# Minibinder variants against the sheet face of an LptE family protein

The binder covered a stretch of β-sheet and an adjoining loop on its target, an LptE family protein from Bacteroidota. This surface mixes small hydrophobic side chains with polar and charged ones. Nothing was tested in the laboratory: the structures and all effects on binding are a model's predictions.

Target sequence: MSTFKMRSLAVLMIATFIALSSCKPRISLSGASIPAEAKTVSVAFFTNNSSLAPPSLSQIFTEKLRDVVSQQTNLALMKQNGDLSFEGSIVDYNVAPVAIQASDKAGSNRLTIVVSVKYFNKFDETKNFDQAFSRFADYPSDASLSSKESELMQEINRQLTEDIFNKAFNNW

Starting binder, 74 residues: DREMREYIALFRKAQEVQTAAVQGKGLKAARELAREVLRELEERPGGKELFVKYYGEEMYEEIREFLRRFIAEQ

Predicted structure:
Amino acid sequence: MSTFKMRSLAVLMIATFIALSSCKPRISLSGASIPAEAKTVSVAFFTNNSSLAPPSLSQIFTEKLRDVVSQQTNLALMKQNGDLSFEGSIVDYNVAPVAIQASDKAGSNRLTIVVSVKYFNKFDETKNFDQAFSRFADYPSDASLSSKESELMQEINRQLTEDIFNKAFNNW
Amino acid sequence: DREMREYIALFRKAQEVQTAAVQGKGLKAARELAREVLRELEERPGGKELFVKYYGEEMYEEIREFLRRFIAEQ
Repeated sequence: MSTFKMRSLAVLMIATFIALSSCKPRISLSGASIPAEAKTVSVAFFTNNSSLAPPSLSQIFTEKLRDVVSQQTNLALMKQNGDLSFEGSIVDYNVAPVAIQASDKAGSNRLTIVVSVKYFNKFDETKNFDQAFSRFADYPSDASLSSKESELMQEINRQLTEDIFNKAFNNW
Repeated sequence: DREMREYIALFRKAQEVQTAAVQGKGLKAARELAREVLRELEERPGGKELFVKYYGEEMYEEIREFLRRFIAEQ
């Protein structure tokens, strides 16, 4: 009796695993950090809501986020209405001295960028978020912002887009 | 939205203190402002968590330590 019941249960368990893996779980379980149902992603243009940000920042940031998503996922990038979507704005761009050093004469300046990001997940609303992300980079006080700005924005945008990507796709 | 604007304004107040410290001007008013910012960060319920939400833990700790030193220097 127990031997027959054990074989029947094993056959049922095997059949169940085969059915579950024949349509959906194989693709999901192959290491995707993204819902198996999701095929597309969109990144809307991030508008500039900061008075001090250079005009190019919105374009540069938006393109960087699109690049990160495109390069690190198998999702198709859409202009709008993706299964997963990002939108938001640049909400703060500012420079101030950093008076942390023992000698104030050799101080640094700090460029800080804050973006507000709304992420929508069509398949799991518990993953949606609406939050700020901020990063900064320091530069020598004897250098002009105009001479460093492109390099600083590139580094800050790299960090911001990495943070946004990780929040959306790596912390399911 | 109103919450975000409030904390951006708080951050800018901290930057005014940093600027005053570097310039060596308006130090009395800057210390009063520093105490105000520090109260919002440390004593307001949820103040740290909201600041960290917008500016991160690293920025919070650096600003908090700066403000404490600046107030103590008189």

Binder helix 1 ran along the target from Val91 to Pro97, helix 3 met target Ala132 and Ser134, and helix 4 covered target Phe136 and Ala99. Salt bridges joined binder Arg12 to target Asp92 and binder Glu62 to target Arg110. Each mutant was compared with its parent, the best design up to that point.

## 1. T19I

T19I left predicted affinity about the same. Binder Thr19 only grazed target Pro97, whereas isoleucine rested against its ring. The added hydrophobic contact brought no clear benefit, and the parent stayed.

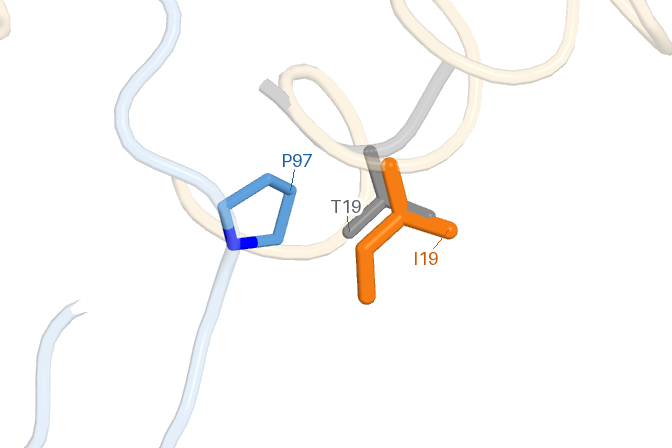
T19I beside target Pro97, with the old side chain in gray, the new one in orange and the target in blue. Each close-up shows one of several predicted models, with close polar atoms joined by dashes; the description keeps to bonds found in a majority of the models.

## 2. R12S and E62W

With R12S and E62W, predicted affinity decreased sharply. The substitutions removed the binder's salt bridges to target Asp92 and Arg110, and the model could not place the mutant reliably. Lost charge pairing is a likely cause, though neither substitution was isolated.

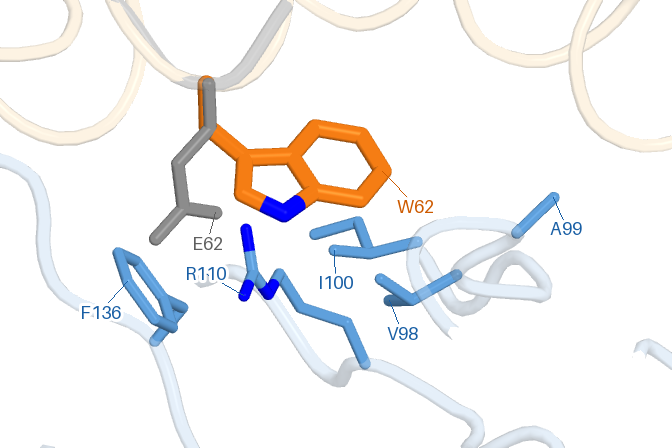
E62W laid onto the parent's pose, near target Arg110, Phe136 and Val98 to Ile100.

## 3. Q15N and Q18D

The mutant carrying Q15N and Q18D was far less likely to bind, by the model. In the parent's helix 1, Gln15 hydrogen-bonded to target Asn94 and lay against Ala96, while binder Gln18 skimmed target Pro97 and Ala99. No dependable pose emerged to show which of the shorter side chains caused the trouble.

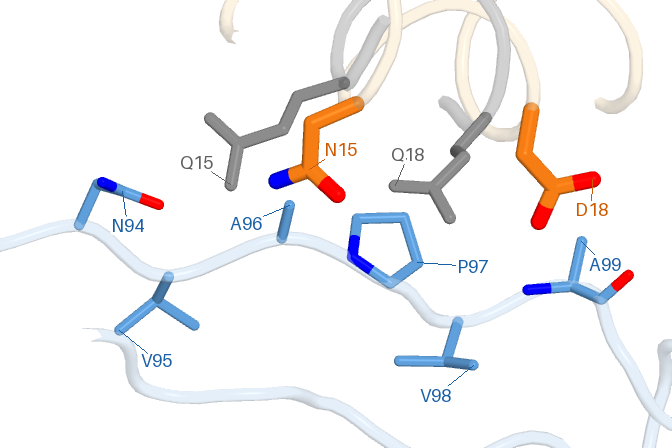
Q15N and Q18D laid onto the parent's pose, along target Asn94 to Ala99.

## 4. F11S and Y54W

F11S with Y54W was expected neither to help nor to hurt. Binder Trp54, like the tyrosine, touched target Ala132 and made a backbone hydrogen bond to Ser134, a bond that needs no particular side chain. Binder Phe11 had brushed target Asp92, Asn94 and Thr112, and serine kept only a faint contact with Asn94. Neither substitution was retained.

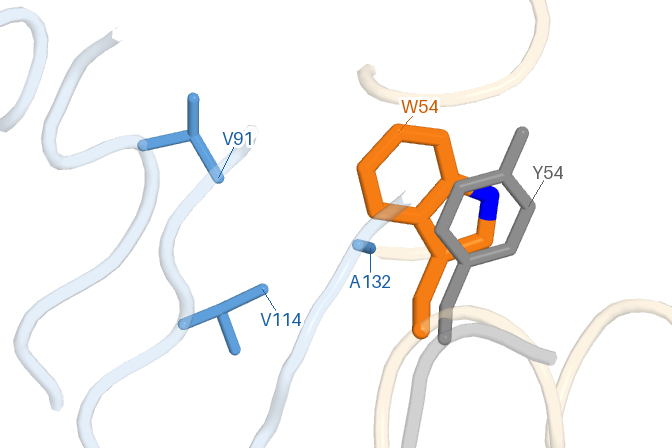
Y54W with target Val91, Val114 and Ala132.

## 5. R12Y

The R12Y mutant was predicted to bind more weakly. Tyrosine lacks the positive charge that paired binder Arg12 with target Asp92, and the complex became uncertain. This single substitution suggested that the salt bridge mattered in its own right.

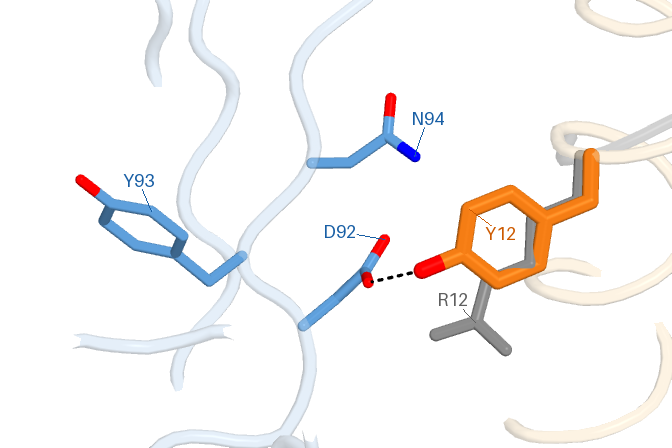
R12Y beside target Asp92, Tyr93 and Asn94.

## 6. F11R and R69M

Together, F11R and R69M were expected to hurt badly. Both binder residues had made only glancing contacts, Phe11 with target Asp92, Asn94 and Thr112, and Arg69 with target Ala99 and Ile100. The mutant had no reliable pose, and such light contacts do not explain so large a loss.

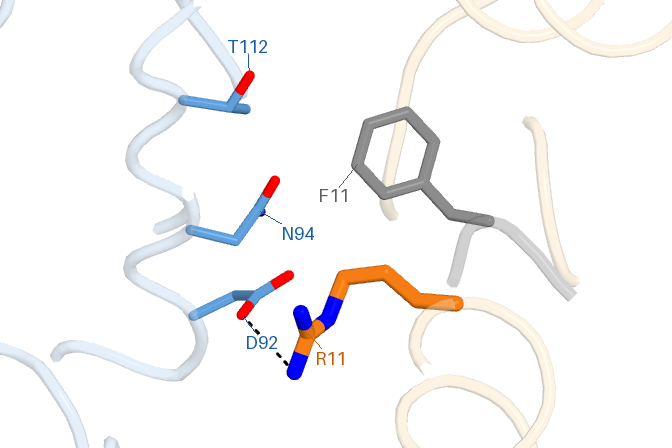
F11R near target Asp92, Asn94 and Thr112.

## 7. I8N and R12F

Predicted affinity fell steeply with I8N and R12F. Binder Ile8 had sat against target Val91 and Asp92, one helical turn from the salt bridge made by binder Arg12. The model found no convincing placement for the mutant. Losing the charge again probably contributed, and a short, polar asparagine may also have covered the valine poorly.

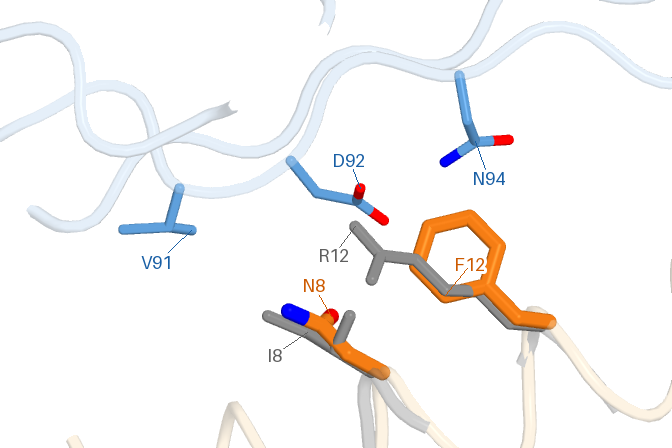
I8N and R12F laid onto the parent's pose, with target Val91, Asp92 and Asn94.

## 8. M4I and R12K

M4I and R12K made little difference to predicted binding, so the parent stayed. Binder Lys12 preserved the salt bridge to target Asp92, suggesting that positive charge was what this position needed. Binder residue 4 shifted its contact from target Val91 to Ala132. Binder Tyr55 lost its hydrogen bond to target Asp92 and its contact with Thr112, at no evident net cost.

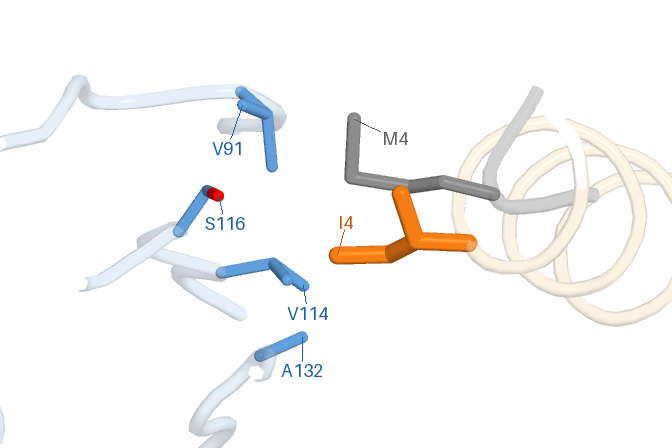
M4I among target Val91, Val114, Ser116 and Ala132.

## 9. E58L

The E58L mutant was about as likely to bind as its parent, by the model, and was not kept. On binder helix 4, glutamate and leucine both leaned on target Phe136, so the carbon portion of the side chain probably mattered more than its charge. Binder Thr19 gained contact with target Pro97, while binder Tyr55 again let go of target Asp92 and Thr112.

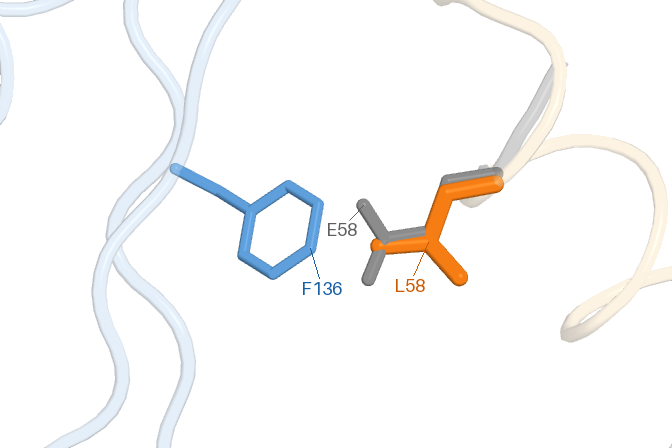
E58L beside target Phe136.

## 10. Q15N

Q15N alone greatly increased predicted affinity, and this mutant became the parent. Binder Asn15 kept glutamine's hydrogen bond to target Asn94 and its contact with Ala96. Farther along, binder Gln18 gained a hydrogen bond to the backbone of target Ala99, and binder Thr19 settled against target Pro97.

An amide shorter by one methylene may have let helix 1 sit closer. The result also implicated Q18D in mutant 3: aspartate is shorter than glutamine, and its charged side chain cannot donate a hydrogen bond.

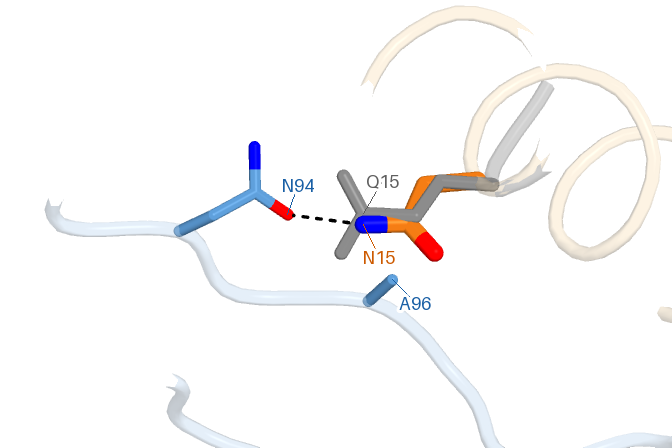
Q15N with target Asn94 and Ala96.

## 11. Y7A and K28E

The mutant with Y7A and K28E was predicted to bind more tightly, and both substitutions were carried forward. Neither binder position, in helices 1 and 2 respectively, had a lasting target contact before or after. Binder Tyr55 regained the backbone hydrogen bond to target Ser134 seen in the starting design. The effect may have been indirect, since contacts at the substituted sites do not explain it.

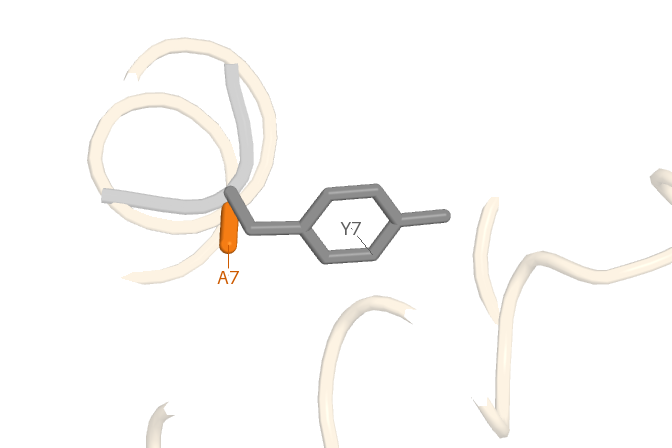
Y7A, with no target residue close enough to be drawn.

## 12. R12Y

In the new parent, R12Y caused a large decrease in predicted affinity. The binder again lost its charged partner for target Asp92 and could not be placed with confidence. Gains elsewhere had apparently not made that salt bridge dispensable.

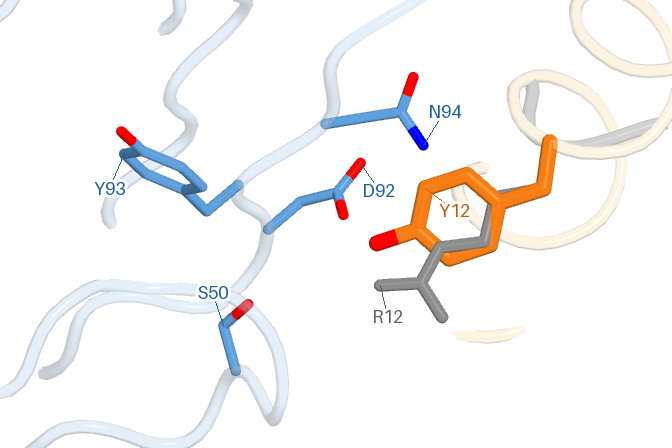
R12Y laid onto the parent's pose, near target Ser50, Asp92, Tyr93 and Asn94.

## 13. I8R and Y54F

I8R with Y54F was expected to help, and the pair was adopted. Where binder Ile8 had simply rested on target Val91 and Asp92, arginine hydrogen-bonded to the Val91 backbone and still lay against Asp92, whose negative charge may suit it. Binder Phe54 kept the contact with target Ala132 and the backbone bond to Ser134, so the hydroxyl seemed unnecessary.

Binder Arg12 also gained contact with target Asn94, while binder Thr19 and Arg69 lost their packing against target Pro97 and Gln101, respectively. Neither substitution was tried alone, so the credit belongs to the pair.

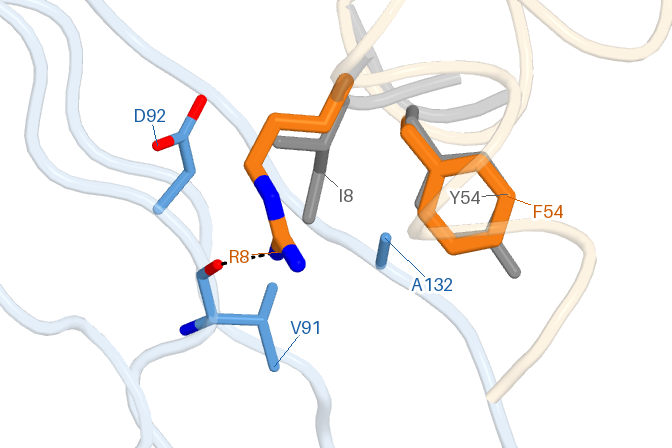
I8R and Y54F with target Val91, Asp92 and Ala132.

## 14. R8W and F11Y

R8W and F11Y made binding much less likely, by the model. Tryptophan replaced the binder arginine that bonded to the backbone of target Val91. Tyrosine added a hydroxyl to binder Phe11, which by now sat against target Asn94 and Thr112. Lost polar contact or crowding could be responsible, but there was no trustworthy pose to check.

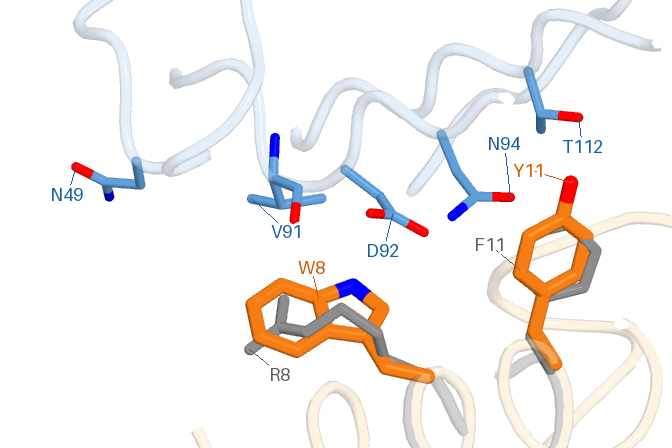
R8W and F11Y laid onto the parent's pose, near target Val91, Asp92, Asn94 and Thr112.

## 15. Q18Y

The Q18Y mutant was predicted to bind far more weakly. Binder Gln18 had hydrogen-bonded to the backbone of target Ala99, and with tyrosine the binder's placement became uncertain. Taken with Q18D, this suggested that the target loop suited glutamine's flexible amide better than a bulky ring or a short acid.

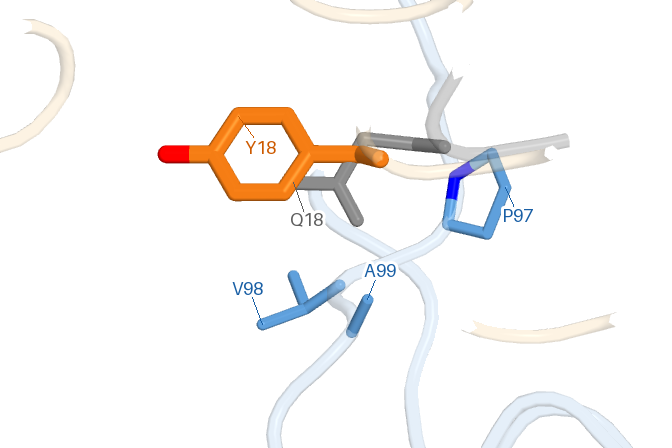
Q18Y beside target Pro97, Val98 and Ala99.

## 16. M4I and T19L

Predicted affinity was essentially unchanged by M4I and T19L, and neither was kept. Binder Ile4 touched target Val91 as methionine had, and binder Leu19 made fuller contact with target Pro97 than threonine did. As with T19I, more hydrophobic bulk there brought no evident gain.

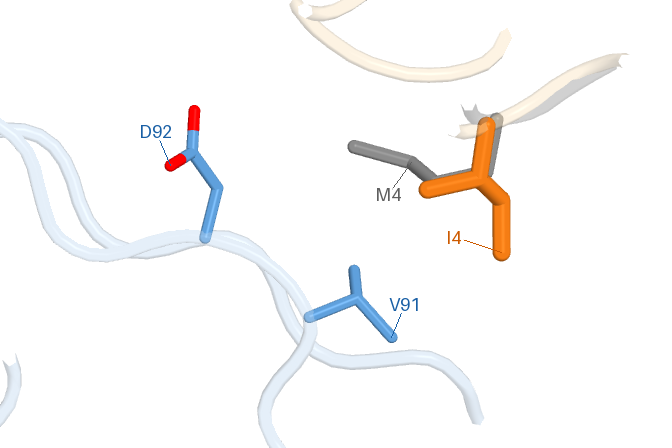
M4I beside target Val91 and Asp92.

## The final design

The best design overall was mutant 13, which carried Y7A, I8R, Q15N, K28E and Y54F. It was predicted to bind far more tightly than the starting binder, with a confidently modelled interface.

Final sequence: DREMREARALFRKANEVQTAAVQGKGLEAARELAREVLRELEERPGGKELFVKFYGEEMYEEIREFLRRFIAEQ

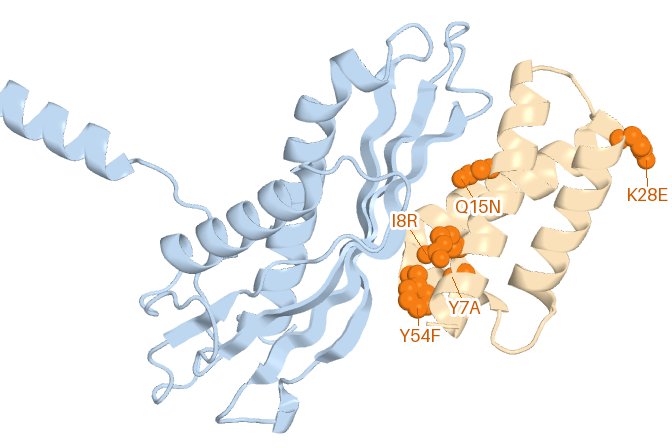
The final complex, with the target in pale blue, the binder in pale orange and side chains that differ from the start as orange spheres.

## What this target wants from a binder

The predictions favor well-fitted polar side chains along binder helix 1: a positive charge at 12 for target Asp92, asparagine at 15 for target Asn94, and glutamine at 18 for the backbone of target Ala99. Binder Arg8, reaching the backbone of target Val91, was favored together with binder Phe54.

Binder position 54 accepted each aromatic residue tried against target Ala132, and position 58 took glutamate or leucine against target Phe136. The final model also retained binder Glu62 paired with target Arg110, plus packing from binder Val22, Tyr55, Met59 and Phe66, though none of these was tested alone.

The predictions argue against an uncharged residue at binder position 12 and against tyrosine or aspartate at 18. Arginine or tyrosine at 11, and asparagine or tryptophan at 8, deserve caution, although each appeared only in a double mutant. Hydrophobic substitutions at binder positions 4, 19 and 58 were tolerated but offered no predicted advantage.